User: How does a binder grip a surface of β-strands, where greasy side chains and exposed backbone lie among charged groups? My target is an ATP synthase F1 complex delta/epsilon subunit N-terminal domain-containing protein from Eubacteriales, and my binder is a nanobody.

Target: MNRFTLSVLAANHPLYVGECLSLVVPTPQGRYGILAHHSNMLAAVVPGRLEFTLPDGSKRTAVVSKGIIKIESNEVLLLVDAVEASETQETLQ

Starting nanobody: QVQLQESGGGLVQAGGSLRLSCAASGSTSSILANGWYRQAPGKQRELLASILSYGSTNYADSVKDRFTISRDNAKNTVYLQINSLKPEDTAVYYCNSIRRRGRYIPDRYWGQGTQVTVSS

Predicted starting complex, target first:
């Protein structure tokens, strides 16, 4: 199963460090999707809603402030100033 | 400015258990998360378990129910209890620490690793 390591960190609250199947982040160019083995990237994150899917199929969402995303060596690091709301959405429970 | 030292590895029979320790020294304030990883020969390093600064934990599917991460804040030490070990768990085990200061890319600190070898 194709997975990557995701770290979602905020100055006021670290959100998640673990395996991840997919991530959608708000960028200046729109919502941007990330899967495993993505090429190297360093880009801005704009305020908005992010979503990521955990290995068990559940989906988490969070409303984040501005930040950056860095992808390297199948590791995704998402750094935001704040996480204002988050929740877990189950797909089959 | 954080130094990490792993210990507790070694040779163990299949079905056995080990407790890995990761002692931190230096500037340990503002630690956001700790994690344990492993790397077997010829494979990519993989995340096994994580613990956030406020205690929330997460595990890779491959090791959940067998591995437990915990933290002793008074000793600045993170543990990985690894039970029901199998030959495929043979690897070098690394701990890390993620520390954020302000809005900059966080500092990631890694230990040198401890070898775990599981004989069949």

Model: It has to cover the nonpolar patches while giving buried polar groups a partner. All structures and binding outcomes here are computed, and none has experimental support. Numbering is sequential along each chain, with no antibody scheme.

The nanobody's CDR2 loop lies along target residues His13 to Val17, while CDR3 reaches Leu9, Ile68 and Leu77 to Asp81. This design is our initial reference, and a variant replaces it only by doing better.

User: Does mutating leucine 52 to aspartate and serine 53 to histidine, both in CDR2, make it bind more or less avidly?

Model: Less avidly, by prediction. Leu52 rests on the target's Pro14 and Val17, whereas Asp52 moves to Leu15 and hydrogen-bonds to its backbone. His53, like the serine, only grazes the target. The pose shifts, and the binder's Ser50 loses its backbone hydrogen bond to Val17. New contacts around the target's Ala11 apparently cannot compensate.

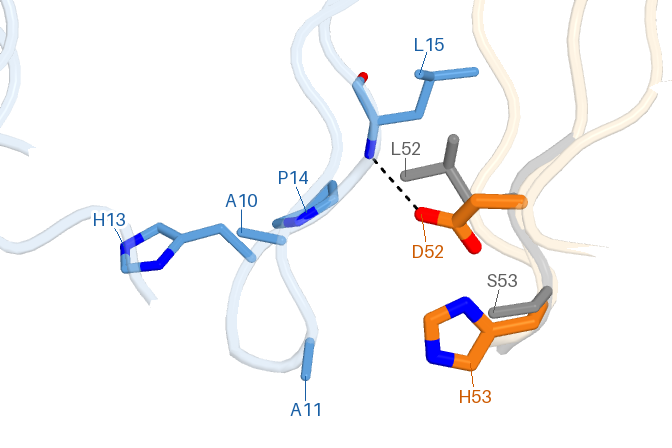
Leucine 52 to aspartate and serine 53 to histidine near target Ala11, Pro14 and Leu15, with old side chains gray, new ones orange and target residues blue. Dashes in these pictures mark polar contacts in a single prediction; a bond that most other predictions lack is treated as absent in the text.

User: Is asparagine 58 to tryptophan in CDR2, with arginine 108 to aspartate in CDR3, a neutral change?

Model: No, it is predicted to be very detrimental. Asn58 lies against the target's Tyr16, and Arg108 hydrogen-bonds to its Ser7. The variant has no reliable placement, so I cannot tell whether the added bulk or the charge reversal is responsible.

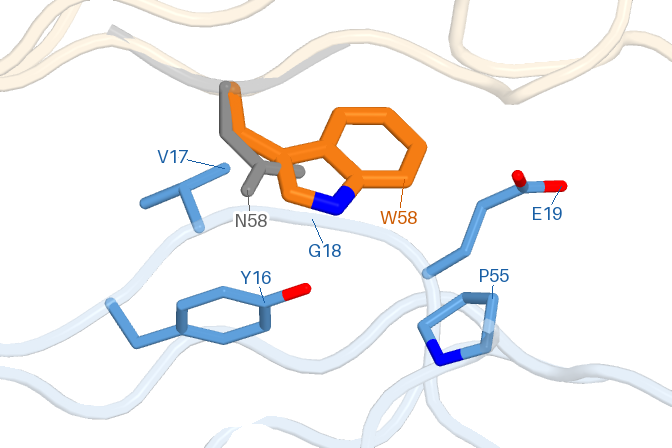
Asparagine 58 to tryptophan beside target Tyr16, Gly18 and Glu19.

User: Is alanine 33 to tyrosine in CDR1, with leucine 52 to threonine, tolerated?

Model: No, much of the predicted affinity is lost, and no convincing complex forms. Ala33 just brushes the target's Val17, so a tyrosine may crowd it. Threonine also offers Pro14 and Val17 less nonpolar surface than leucine does.

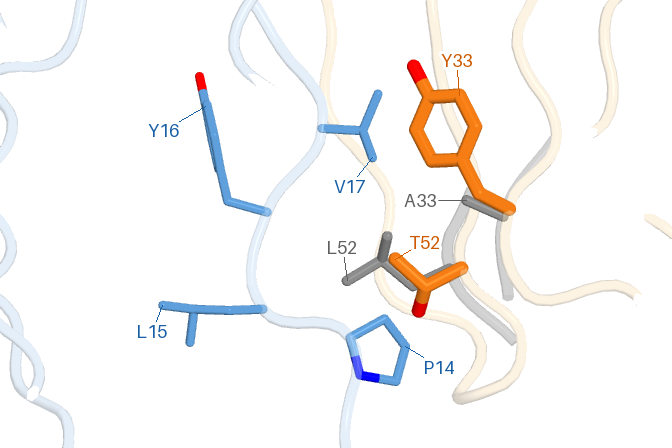
Leucine 52 to threonine and alanine 33 to tyrosine near target Pro14 and Val17.

User: What's the verdict on arginine 100 to phenylalanine and arginine 108 to tyrosine, both in CDR3?

Model: Unfavorable, with far weaker predicted binding. The arginines hydrogen-bond to the target's Val80 backbone and Ser7, respectively. Both positive charges go at once, and without a dependable pose neither mutation can be singled out.

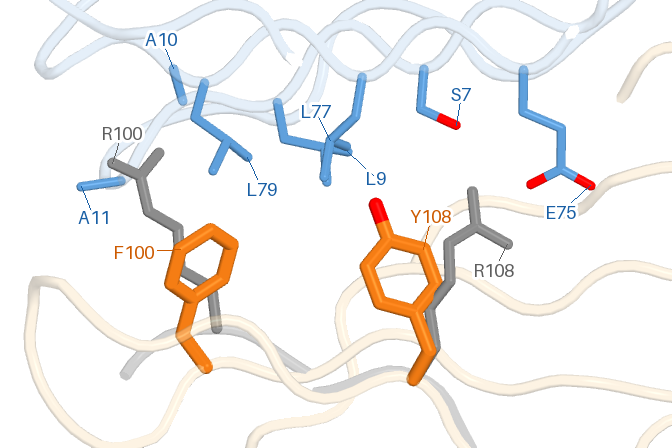
Arginine 100 to phenylalanine and arginine 108 to tyrosine near target Ser7, Leu9 and Leu79.

User: Should serine 50 to arginine in CDR2, with tyrosine 104 to glutamine in CDR3, enhance or reduce affinity?

Model: It is expected to reduce it sharply, leaving the pose uncertain. Ser50 sits against the target's Val17 and bonds to its backbone, where a long, charged side chain may not fit. Tyr104 only skims the target's Leu79 in this reference.

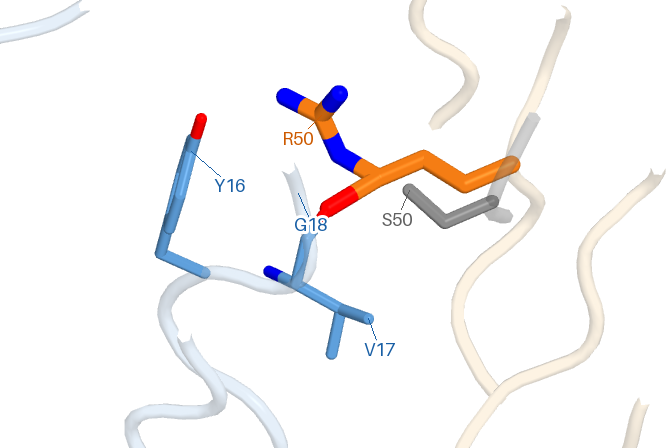
Serine 50 to arginine beside target Tyr16, Val17 and Gly18.

User: How does binding shift, if at all, with serine 53 to phenylalanine and arginine 100 to leucine?

Model: It shifts far downward in the prediction. Ser53 hardly meets the target's Pro14, and Arg100 bonds to the Val80 backbone. Both become greasier, but no credible pose emerges to show what goes wrong.

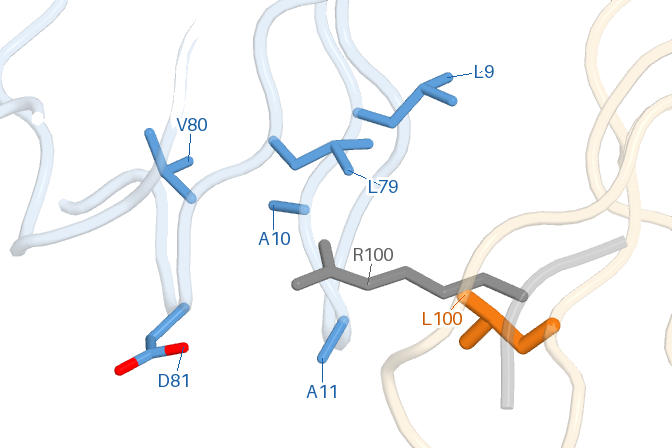
Arginine 100 to leucine near target Ala11, Leu79 and Val80.

User: With tyrosine 54 to histidine in CDR2 and arginine 99 to lysine in CDR3, does it bind more or less avidly?

Model: More avidly, as modelled, so this becomes the reference. His54 keeps the tyrosine's packing and backbone hydrogen bond with the target's Pro14, but lets go of His13. The binder's Leu52 now also reaches Leu15 and Tyr16, perhaps because the smaller ring lets the loop settle. Neither residue at 99 makes lasting contact, though an indirect contribution is possible.

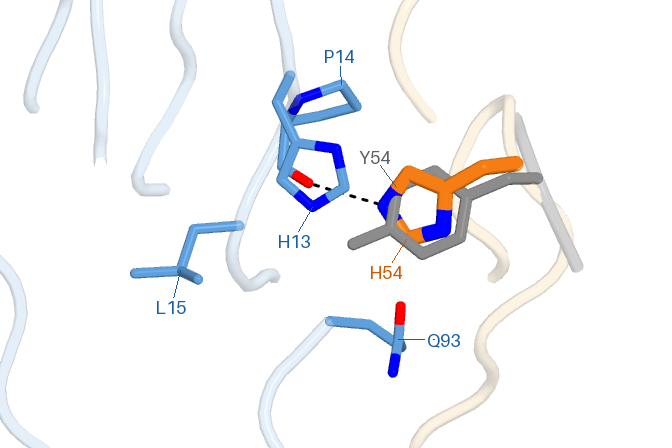
Tyrosine 54 to histidine beside target His13, Pro14 and Leu15.

User: Is serine 50 to alanine with leucine 52 to phenylalanine neutral?

Model: No, the prediction is strongly detrimental, with no settled pose. Alanine lacks the hydroxyl that can bond to the target's Val17 backbone, and a rigid ring may fit poorly where leucine spans Pro14 to Val17.

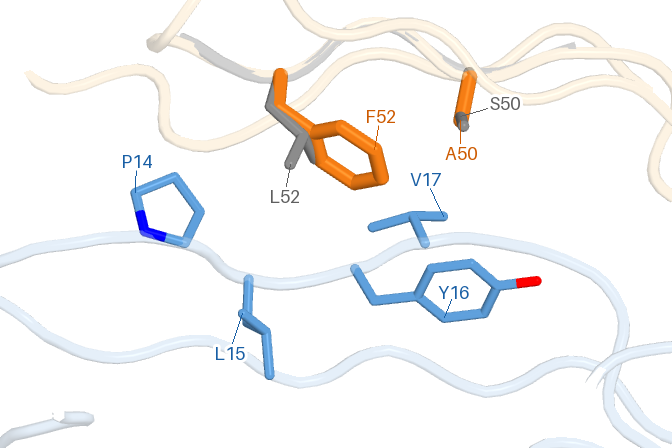
Leucine 52 to phenylalanine and serine 50 to alanine along target Pro14 to Val17.

User: Is serine 50 to asparagine with asparagine 58 to arginine tolerated?

Model: No, predicted affinity falls steeply. Asn50 preserves the bond to the target's Val17, and Arg58 still lies on Tyr16. However, Arg58 approaches the target's Arg60, suggesting repulsion. The binder also loses Leu52's contact with Tyr16, Asp61's salt bridge to Arg3 and Arg100's bond to Val80.

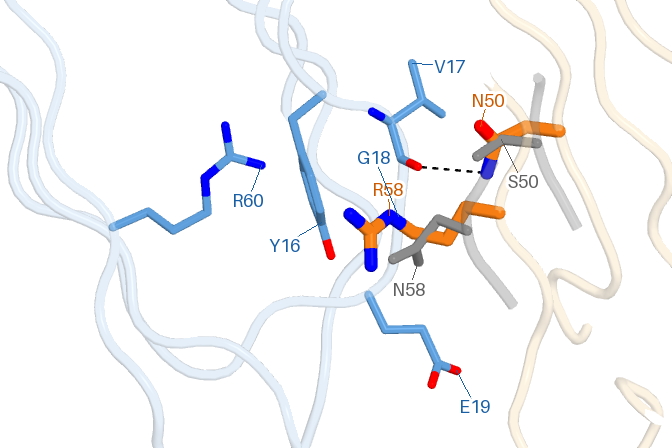
Asparagine 58 to arginine and serine 50 to asparagine near target Tyr16, Val17 and Arg60.

User: What's the verdict on arginine 100 to phenylalanine with proline 106 to valine, both in CDR3?

Model: Favorable: predicted binding improves, and both mutations enter the reference. Phe100 keeps arginine's contact with the target's Ala11 but gives up Leu79 and the Val80 bond. Val106 covers Leu77 and Leu79 as proline does. The binder's Arg108 loses a salt bridge to Glu75, while its Tyr104 gains packing on Val80 and a bond to the Lys66 backbone. Replacing proline may free the loop to seat that tyrosine. Phe100 is evidently acceptable in this setting, despite the earlier result alongside Tyr108.

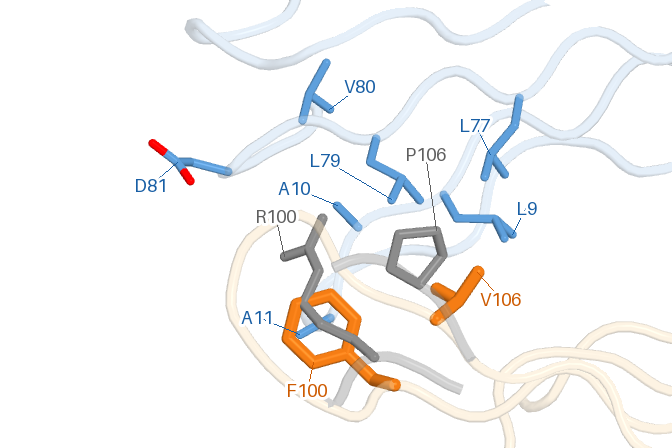
Arginine 100 to phenylalanine and proline 106 to valine near target Ala11, Leu77 and Leu79.

User: Is histidine 54 to tyrosine with asparagine 58 to aspartate likely to enhance or reduce affinity?

Model: It is expected to reduce it greatly, and the pose becomes unreliable. His54 holds the target's Pro14, but so does the starting tyrosine. That casts suspicion on Asp58, which could bring negative charge near the target's Glu19, where neutral asparagine simply leans on Tyr16.

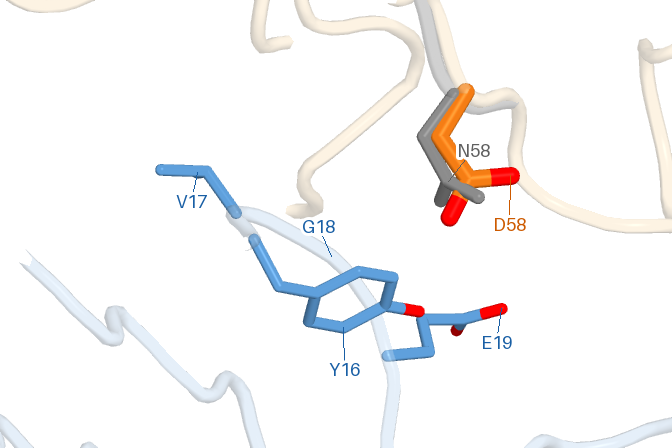
Asparagine 58 to aspartate near target Tyr16 and Glu19.

User: How does binding shift with leucine 52 to methionine and tyrosine 104 to asparagine?

Model: Steeply downward, by prediction, with no trustworthy pose. Tyr104 now lies across the target's Gly67, Ile68 and Val80, hydrogen-bonding to Asp81 and the Lys66 backbone. Asparagine is probably too short to do all that. Flexible methionine may also cover Pro14, Leu15 and Val17 less snugly than leucine.

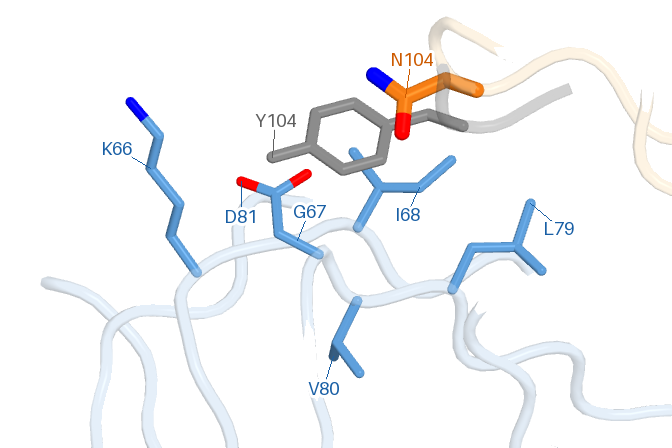
Tyrosine 104 to asparagine near target Lys66, Ile68 and Asp81.

User: Does serine 53 to aspartate with asparagine 58 to alanine bind more or less avidly?

Model: Much less avidly, according to the prediction, and its placement is unresolved. Alanine offers the target's Tyr16 less surface, while aspartate adds charge near nonpolar Pro14. These light contacts don't readily explain so large a drop.

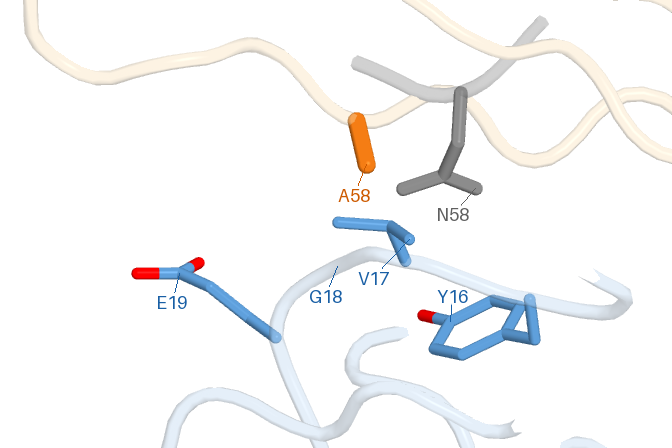
Asparagine 58 to alanine beside target Tyr16.

User: Is serine 53 to proline with tyrosine 104 to glutamate neutral?

Model: No, it is computed to be highly detrimental and yields no clear pose. Glutamate removes the ring from the target's Ile68 and could repel Asp81. Ser53 has little contact to lose, but proline may distort CDR2.

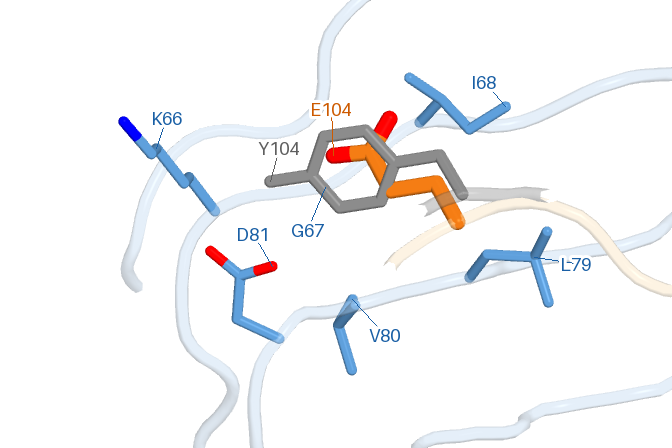
Tyrosine 104 to glutamate near target Lys66, Ile68 and Asp81.

User: Is tyrosine 104 to valine with arginine 108 to glutamine tolerated?

Model: No, the predicted loss is large. Val104 only grazes the target's Ile68, Leu79 and Asp81, and the tyrosine's hydrogen bonds vanish. Gln108 drops arginine's already faint contacts with Ser7, Glu75 and Leu77. The binder's Phe100 picks up Ala10, but losing the tyrosine's reach and hydroxyl probably outweighs that.

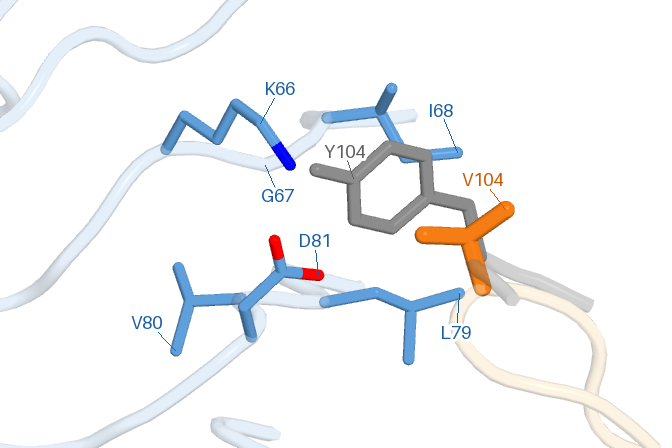
Tyrosine 104 to valine near target Ile68, Leu79 and Asp81.

User: What's the verdict on asparagine 58 to tryptophan with glycine 102 to alanine in CDR3?

Model: Favorable, with stronger predicted binding, making this the reference. Trp58 hydrogen-bonds to the target's Tyr16 and extends the packing to Gly18 and Glu19. Ala102, like glycine, makes no steady contact but may stiffen CDR3. The binder's Phe100 adds Leu9, Ala10 and Leu79, while its Ile98 leaves Leu9. Since Trp58 fits here, the earlier loss may stem from Asp108, although the background differs.

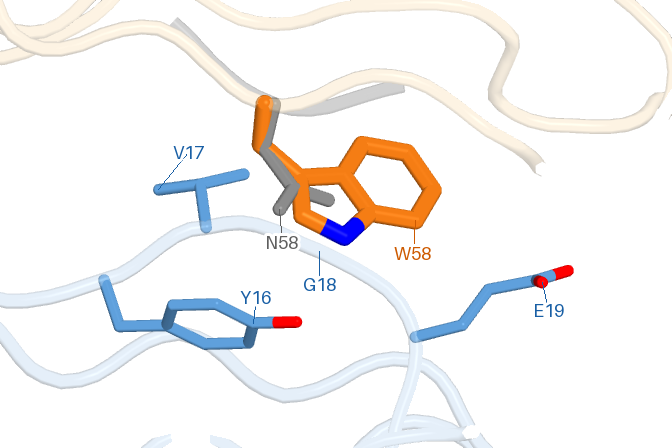
Asparagine 58 to tryptophan beside target Tyr16, Gly18 and Glu19.

User: Should tryptophan 58 to asparagine with phenylalanine 100 to tyrosine enhance or reduce affinity?

Model: It is expected to do neither, so the reference stands. Asn58 retains only packing on the target's Tyr16, and Tyr100 only Ala11. The binder's Ile98 returns to Leu9, while its Tyr104 leaves Leu79. The contacts don't explain the tie, which cautions against crediting Trp58 alone for the previous gain.

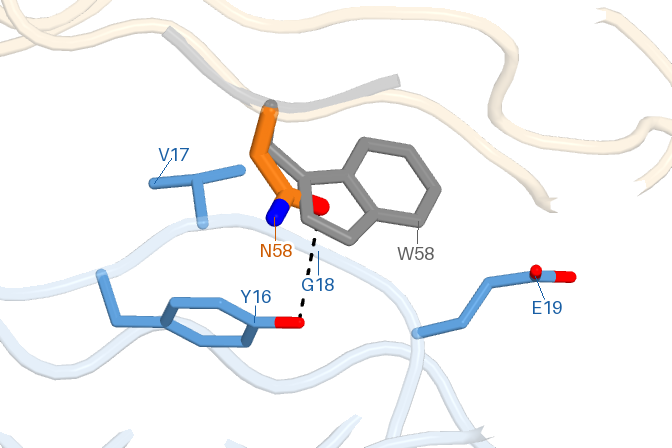
Tryptophan 58 to asparagine beside target Tyr16, Gly18 and Glu19.

User: Which design is best overall?

Model: The one carrying His54, Trp58, Lys99, Phe100, Ala102 and Val106. It is predicted to bind far better than the start, with a confidently modelled interface.

Final nanobody: QVQLQESGGGLVQAGGSLRLSCAASGSTSSILANGWYRQAPGKQRELLASILSHGSTWYADSVKDRFTISRDNAKNTVYLQINSLKPEDTAVYYCNSIKFRARYIVDRYWGQGTQVTVSS

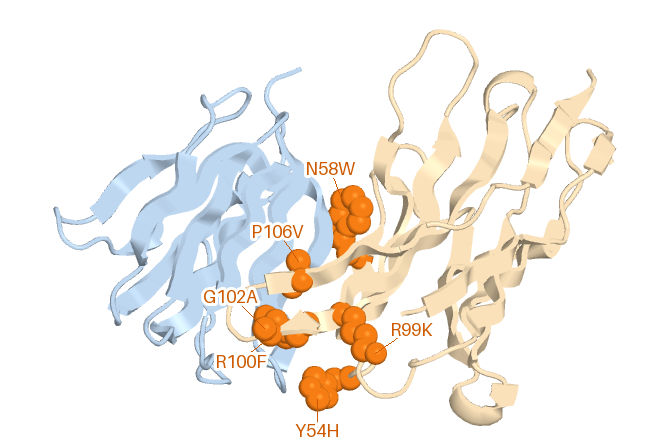
The final complex, with the target pale blue, the binder pale orange and side chains that differ from the start as orange spheres.

User: What does this target want from a binder?

Model: Mutations come in pairs here, so individual preferences are inferences. In CDR2, the predictions favor a small hydrogen-bonding Ser50 at the target's Val17 backbone, an aliphatic Leu52 over Pro14 to Val17, and a compact His54 on Pro14. Position 58 suits uncharged tryptophan or asparagine against Tyr16.

In CDR3, they favor an aromatic residue at 100 by the target's Ala11, Val106 on Leu77 and Leu79, and Tyr104 joining packing on Ile68 with hydrogen bonds to Lys66 and Asp81. The binder's Leu32 adds nonpolar cover over Leu9 and Pro14, while its Asp61 and Arg103 form salt bridges with Arg3 and Asp81.

They argue against charge at binder position 58 and against losing the ring at 104. Every variant replacing Ser50, Leu52, Ser53 or Arg108 also fares worse, so the predictions favor keeping those, even where direct contact is light.